Biochemist: The target is the bacterial crossover junction endodeoxyribonuclease RuvC: MDTSRGTASSPRPRVALGIDPGTAIVGYAVVMAQGSDYNMLACDVITTPAKMPLAQRLQLIYEGLSNIIATFKPDEAAMEELFFAKNARTAMTVGQARGVAMLALANGGLSVAEYTPKQVKQAVTGYGGAGKEQVGEMVRILLKLRAVPRPDDAADAAAVAICHLNTIPYTKSFASYTESSR

The starting minibinder is: MKKTKKEAVEKLKKAMKENGKELTDINAKIIVNMLAGAGYTGDIVEISEEDFKKYVKIAVDYL

Predicted starting complex, target first:
């Protein structure tokens, strides 16, 4: 009758992979949430040489992200929604890197959640109009780091990972162990 | 610690292996780079012993 074993009382930590895609530089961050406590497991960039043919640059991005997924085994993944700048070339190169990242996630069995820049800023700093420096400083504080991650691509990836972990889709969990923040 | 990147990688791999976890050189470099400051490309890294021990504890529990 009573199944008082504690198997359902201690949900495991959530681990999210945040990605800031680009052809030359891909930022990534693996962030673990345990209750209201965040810890960074990995945060760096994947760079590709400008002189390397595009297909091989995309292959390096795929292999790098696949290695991160295999090593750190995130439960969830997140990216910023694509914001179209006036420069079509930039939009195309971001789109190519983004497609490769999504392929690596799919092969790793992960779906990706997408967030607007305003959503990321709101989740990290408490307001959607925050500047880049304010976001980076809050990333530093929330992850208990001595310095803001660099380059900006790595910090942006960390911010989107934090945004995702701070935003819990109703469809993912009915146990609200992280709801205490309000 | 203040060590070459290679020495820091070996120290990390040893600490993880003492706790039953195997890291490749590539993955250990990723972690050392993060602990030294994401995007750092120099050969000499400076990582506090406190940060190093904290990371190892977390990674052993999770990885």

All structures and outcomes here are predicted rather than measured, so real binding may differ.

What happens with binder Asp51 to Gln and Tyr62 to Phe?

Structural biologist: That candidate ranks far lower than the start, which remains our template. Gln51 loses the salt bridge to target Arg146. Phe62 still rests on target Val15 and Leu41, but loses Met32 and the hydrogen bond to the Lys73 backbone. Either substitution could be responsible.

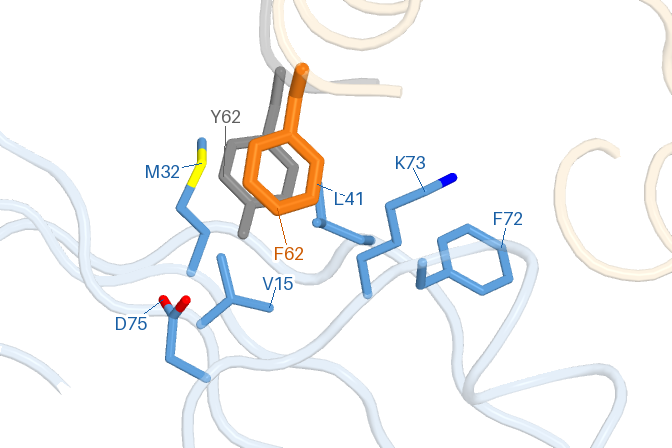
Binder Tyr62 to Phe, old side chain gray and new orange, with target residues including Val15, Leu41 and Lys73 in blue. Dashes in these pictures mark polar contacts in a single prediction; only those that persist from model to model count as bonds in the text.

Biochemist: What about Asn27 to Ser with Ile30 to Asn?

Structural biologist: It is strongly disfavored by the calculation. In binder helix 2, Asn27 hydrogen-bonds to target Asn67 and Thr71, while Ile30 lies against target Ile68. Shortening one and making the other polar may undermine that patch, but the candidate cannot be reliably placed.

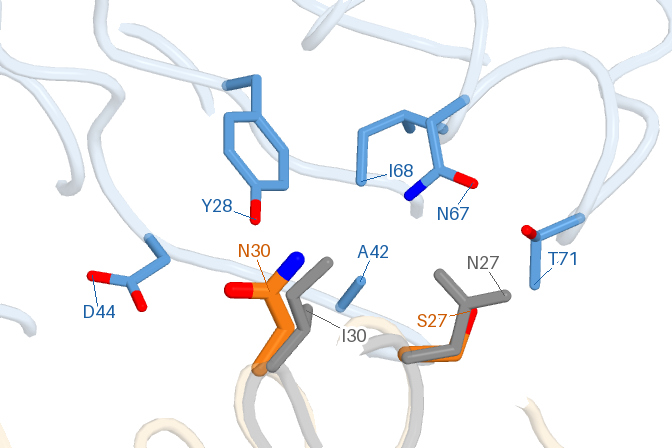
Asn27 to Ser and Ile30 to Asn, overlaid on the template's pose, near target Asn67, Ile68 and Thr71.

Biochemist: And Ile58 to Val with Leu63 to Val?

Structural biologist: This comes out far behind in the prediction. Ile58, in helix 3, meets target Met32 and Asn39, and the terminal Leu63 meets target Phe72. Valines may reach these less well, though the new binding arrangement is uncertain.

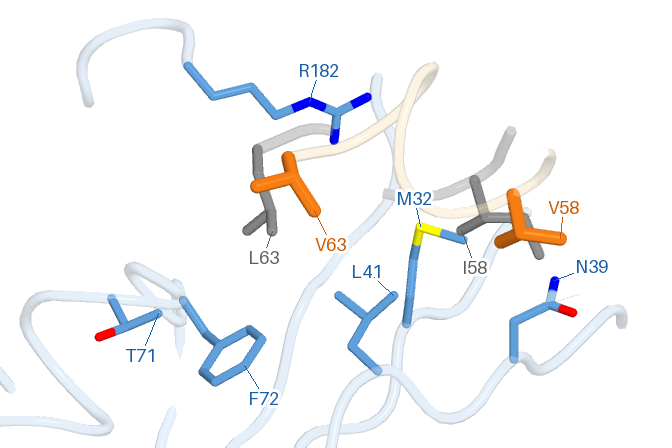
Ile58 to Val and Leu63 to Val, with target Met32, Asn39 and Phe72.

Biochemist: How does Ala59 to Tyr fare?

Structural biologist: It is expected to be a stronger binder and becomes the template. Alanine makes no lasting contact from helix 3, whereas tyrosine lies against target Leu41 and hydrogen-bonds to its backbone, taking over from binder Tyr55. Binder Lys54 also gains a hydrogen bond to target Asn39, and Tyr62 reaches target Phe72.

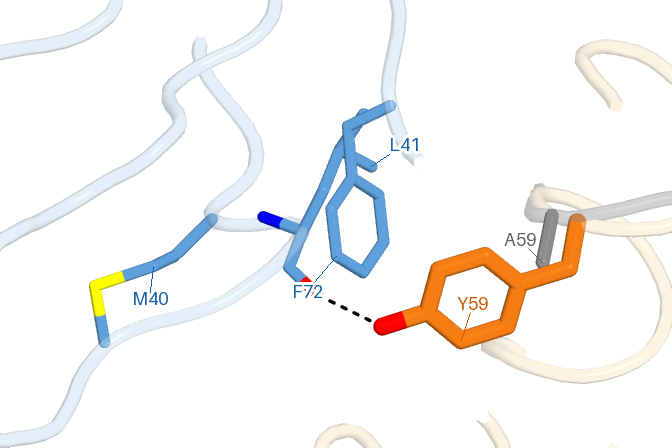
Ala59 to Tyr, with target Met40, Leu41 and Phe72.

Biochemist: What does Leu63 to Phe do?

Structural biologist: It underperforms badly in silico. The ring touches target Thr71 as well as Phe72, but binder Ile31 loses Phe72, and binder Ala38 loses target Pro149 and Arg150. The extra bulk may shift how the binder sits.

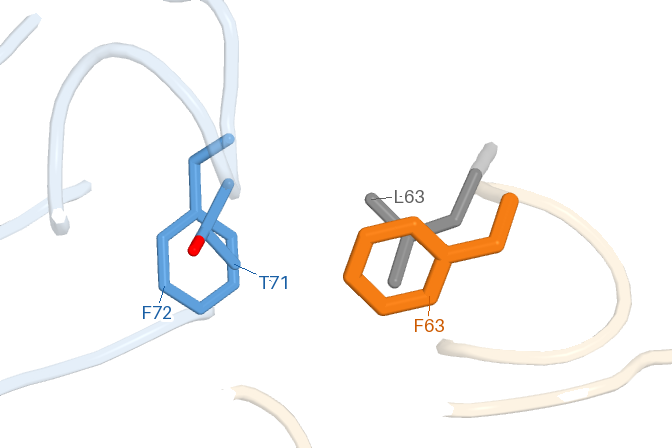
Leu63 to Phe, beside target Thr71 and Phe72.

Biochemist: And Tyr62 to Phe alone?

Structural biologist: That ranks lower. The ring keeps target Val15, Leu41 and Phe72, but loses Met32 and the hydrogen bonds to the Phe72 and Lys73 backbone. Contacts shift elsewhere too, yet only a hydroxyl is removed, suggesting that it helps anchor helix 3.

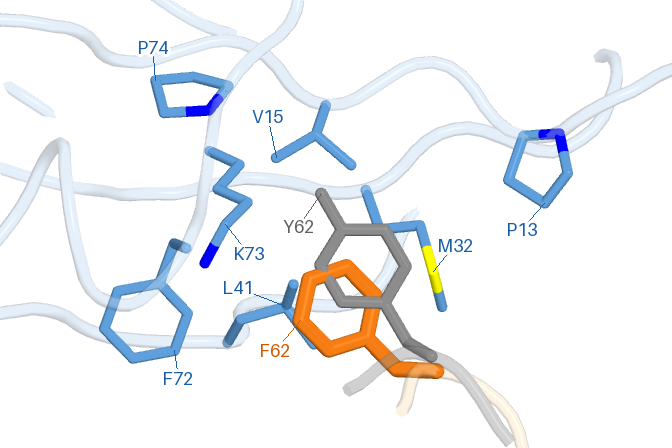
Tyr62 to Phe, among target Val15, Met32, Phe72 and Lys73.

Biochemist: What of Asn33 to Asp with Tyr62 to Gln?

Structural biologist: The calculation heavily disfavors it. No dependable placement emerges, so I can only infer why. Asn33 grazes target Asp44, which could repel an aspartate, and Gln62 lacks the ring that fits against target Val15 and Leu41.

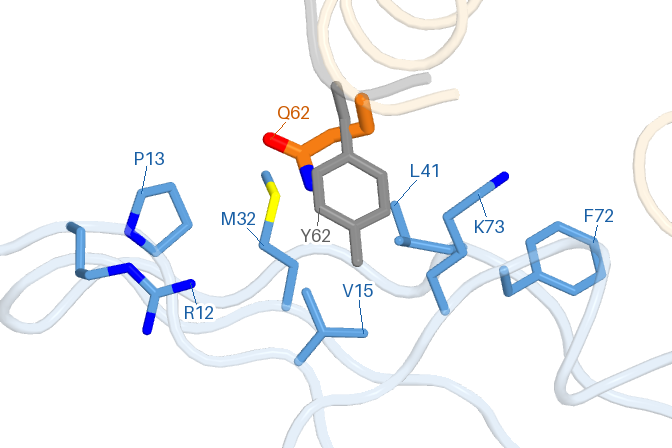
Tyr62 to Gln, with target Val15, Leu41 and Phe72.

Biochemist: How about Ile31 to Tyr?

Structural biologist: It is expected to be a much weaker binder. Ile31 sits against target Phe72 from helix 2, where a large ring may not fit. The predicted complex is too uncertain to confirm that.

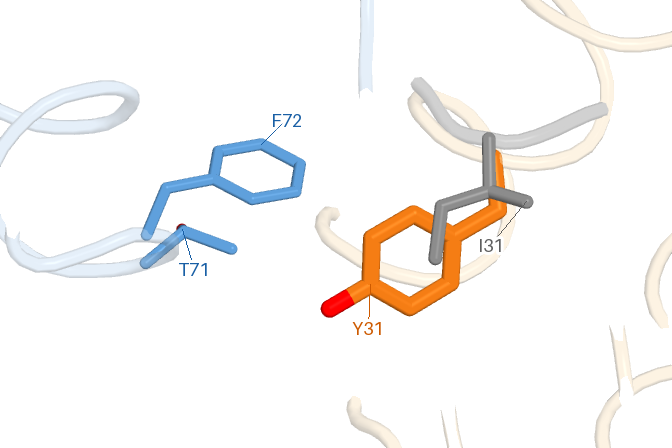
Ile31 to Tyr, near target Thr71 and Phe72.

Biochemist: And Met34 to Ile with Tyr62 to Lys?

Structural biologist: That ranks far lower, with no trustworthy pose. Met34 lies along target strand residues Met40, Leu41 and Ala42, which a branched isoleucine may follow poorly. Lys62 would put a charge in a largely nonpolar patch. Their effects cannot be separated.

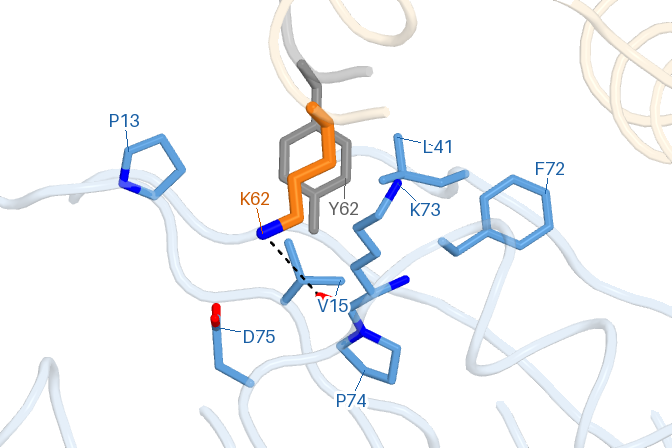
Tyr62 to Lys, with target Val15, Leu41, Phe72 and Lys73.

Biochemist: What happens with Tyr55 to His and Tyr62 to Phe?

Structural biologist: The pair comes out behind in the prediction. Tyr55 hydrogen-bonds to the backbone of target Met40, which histidine only brushes. Phe62 again loses the hydrogen bonds to the target backbone, so histidine's own cost is unclear.

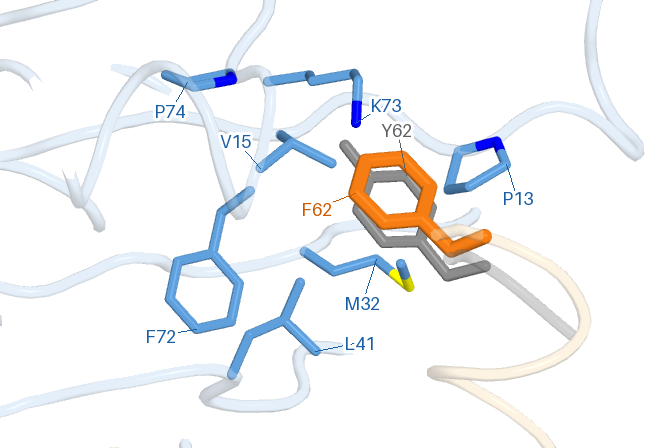
Tyr62 to Phe, beside target Met32, Phe72 and Lys73.

Biochemist: And Ala38 to Gly with Ser48 to Asp?

Structural biologist: It ranks about level, so the template stays. Both are loop positions. Gly38 gives up alanine's contacts with target Cys43 and Pro149 and its backbone hydrogen bond to Arg150, while Asp48 gains a salt bridge to target Arg146. Loss and gain may cancel, or both may matter little.

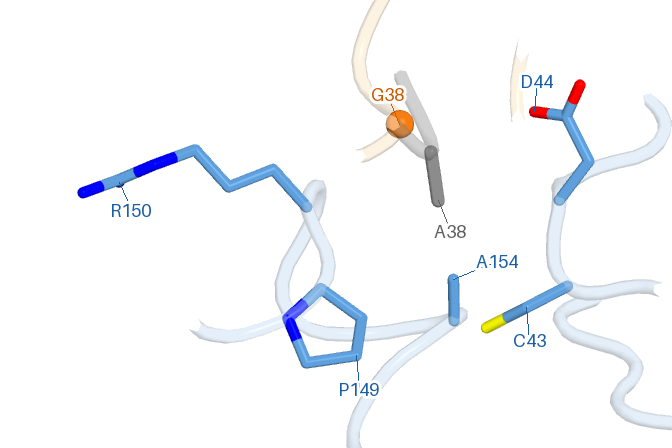
Ala38 to Gly, with target Cys43, Pro149 and Arg150.

Biochemist: What about Gly39 to Tyr with Tyr59 to Phe?

Structural biologist: This candidate underperforms in silico. Tyr39 touches target Ala147 but loses glycine's backbone hydrogen bond to target Arg150, and neighboring Ala38 loses its hold too. Phe59 contacts target Leu41 and Phe72, but its ring cannot hydrogen-bond to the Leu41 backbone. Either change could contribute.

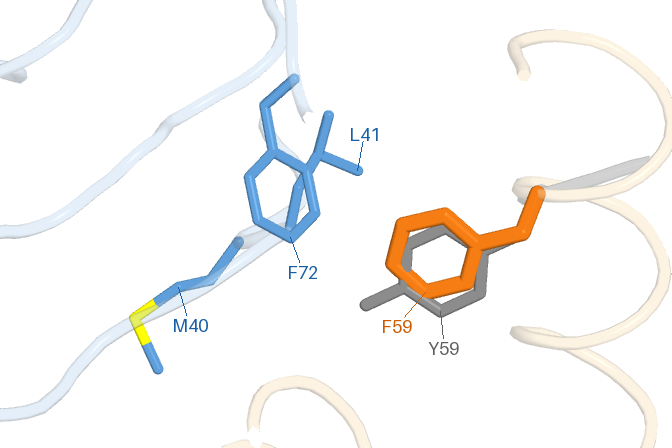
Tyr59 to Phe, with target Met40, Leu41 and Phe72.

Biochemist: How do Met34 to Tyr and Tyr55 to Gln fare?

Structural biologist: Together they come out ahead in the prediction, and both enter the template. Tyr34 covers target Met40 through Ala42 and extends to Cys43, while Gln55 preserves the hydrogen bond to the Met40 backbone. Binder Ile26 and Ile30 gain target Asn67, and the Gly39 backbone bonds to target Asp44, although binder Ala38 loosens. A broad ring may suit this strand, but neither substitution is tested alone.

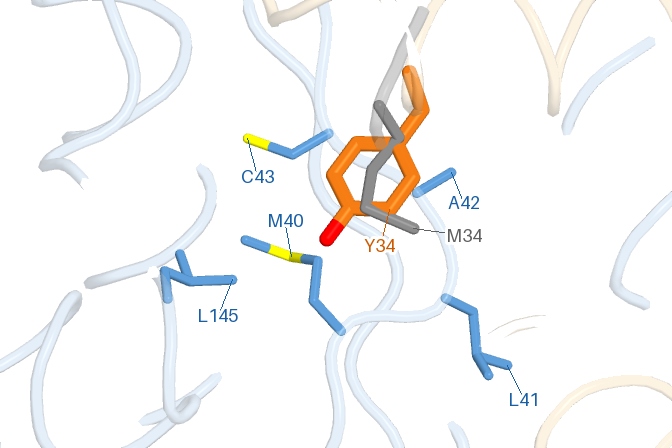
Met34 to Tyr, along target Met40, Leu41, Ala42 and Cys43.

Biochemist: And Asn33 to Arg with Tyr34 to Arg?

Structural biologist: It ranks far lower. Arg33 forms a salt bridge with target Asp44, Arg34 hydrogen-bonds to the target Met40 backbone, and binder Ala38 regains its contacts. However, binder Ile26 and Ile30 lose target Asn67, and Ile31 loses target Phe72. The polar gains may come at the expense of seating helix 2.

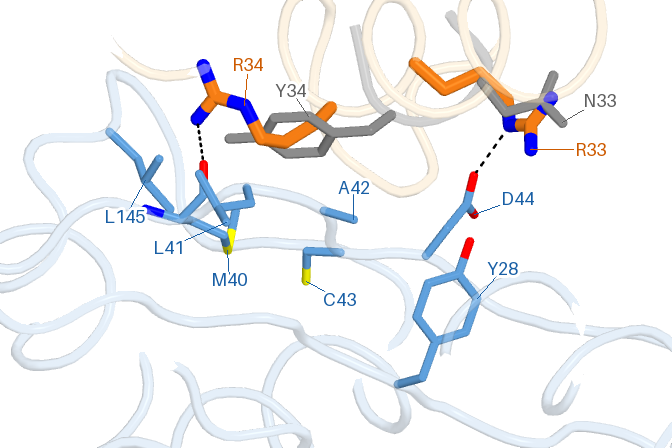
Asn33 to Arg and Tyr34 to Arg, with target Met40, Leu41 and Asp44.

Biochemist: What does Ala38 to Gly do alone?

Structural biologist: The prediction is essentially unchanged, and the template keeps alanine. Here Ala38 only skims the target around Cys43, Asp44 and Arg150, and glycine skims Asp44, so there is probably little to lose.

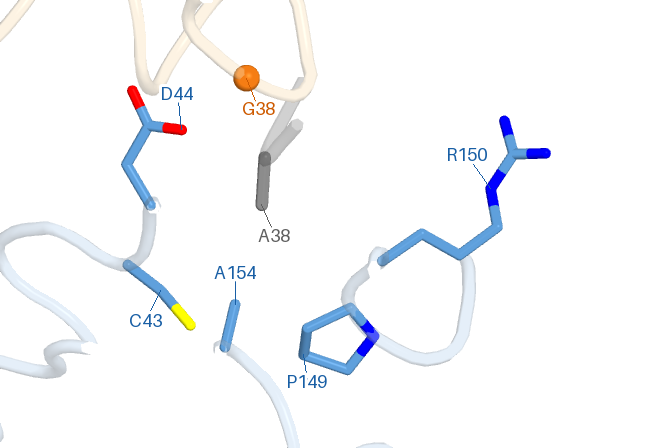
Ala38 to Gly, near target Cys43, Asp44 and Arg150.

Biochemist: What about Asn27 to Gln with Ile58 to Leu?

Structural biologist: The calculation favors this candidate, making it the template. Gln27 stays against target Thr71 without asparagine's hydrogen bond, and Leu58 meets target Asn39 as isoleucine does. These contacts do not explain the gain.

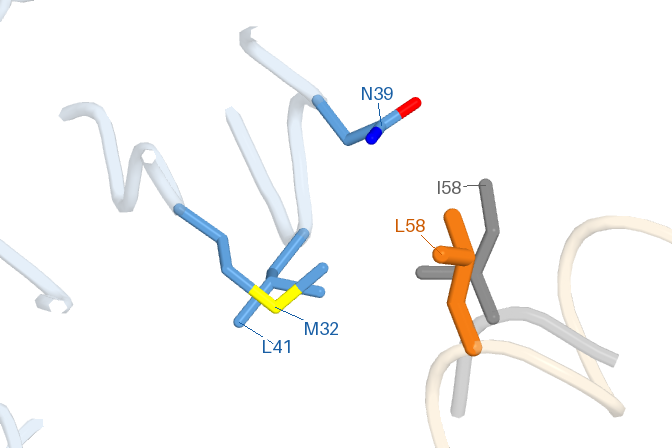
Ile58 to Leu, with target Met32, Asn39 and Leu41.

Biochemist: And Tyr59 to Phe alone?

Structural biologist: A much weaker binder is expected. Phe59 keeps target Phe72 but loses both the packing against Leu41 and the hydrogen bond to its backbone, and binder Leu63 leaves Phe72. Binder Gln55 picks up a bond to that backbone, apparently without compensating. The hydroxyl probably holds the ring in position.

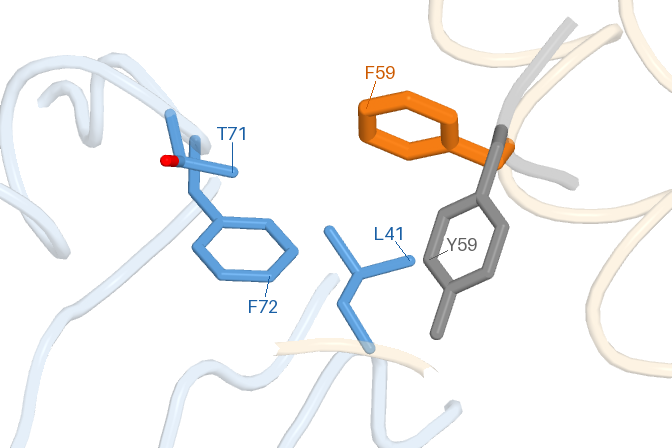
Tyr59 to Phe, beside target Leu41, Thr71 and Phe72.

Biochemist: Which design is best overall?

Structural biologist: The one carrying Asn27 to Gln, Met34 to Tyr, Tyr55 to Gln, Ile58 to Leu and Ala59 to Tyr. It ranks far higher than the start, with a confidently predicted interface: MKKTKKEAVEKLKKAMKENGKELTDIQAKIIVNYLAGAGYTGDIVEISEEDFKKQVKLYVDYL

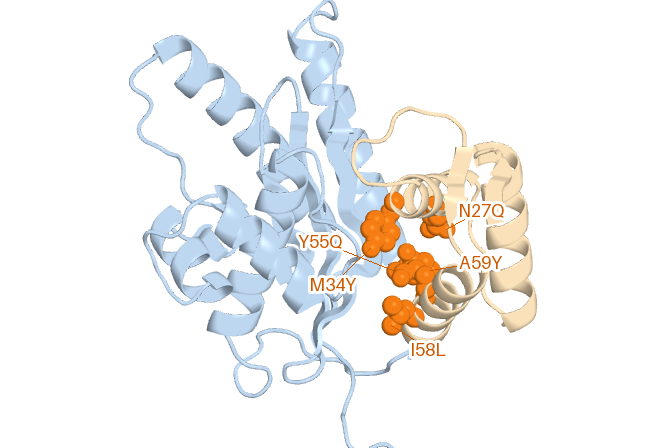
The final complex, target pale blue and binder pale orange, with side chains that differ from the start as orange spheres.

Biochemist: So what does this target want from a binder?

Structural biologist: The predictions favor nonpolar packing around target Leu41 and Phe72, secured by hydrogen bonds to the target backbone. Binder Tyr59 and Tyr62 supply both, and phenylalanine falls short at each.

On helix 2, they favor Ile30 and Ile31 against the target helix running from Asn67 to Phe72. Binder Tyr34 along the target's Met40 to Cys43 strand is favored together with the hydrogen-bonding Gln55, and binder Gln27 and Leu58 are likewise supported only as a pair. The best design also keeps Gly39 by target Asp44, Asp51 opposite target Arg146, and Leu63 on target Phe72, while binder position 38 tolerates glycine.

They disfavor bulky rings at binder positions 31 and 63. Judging from combined substitutions, they also argue against shortening 58 and 63, small polar residues at 27 and 30, arginines at 33 and 34, and giving up the ring at 62.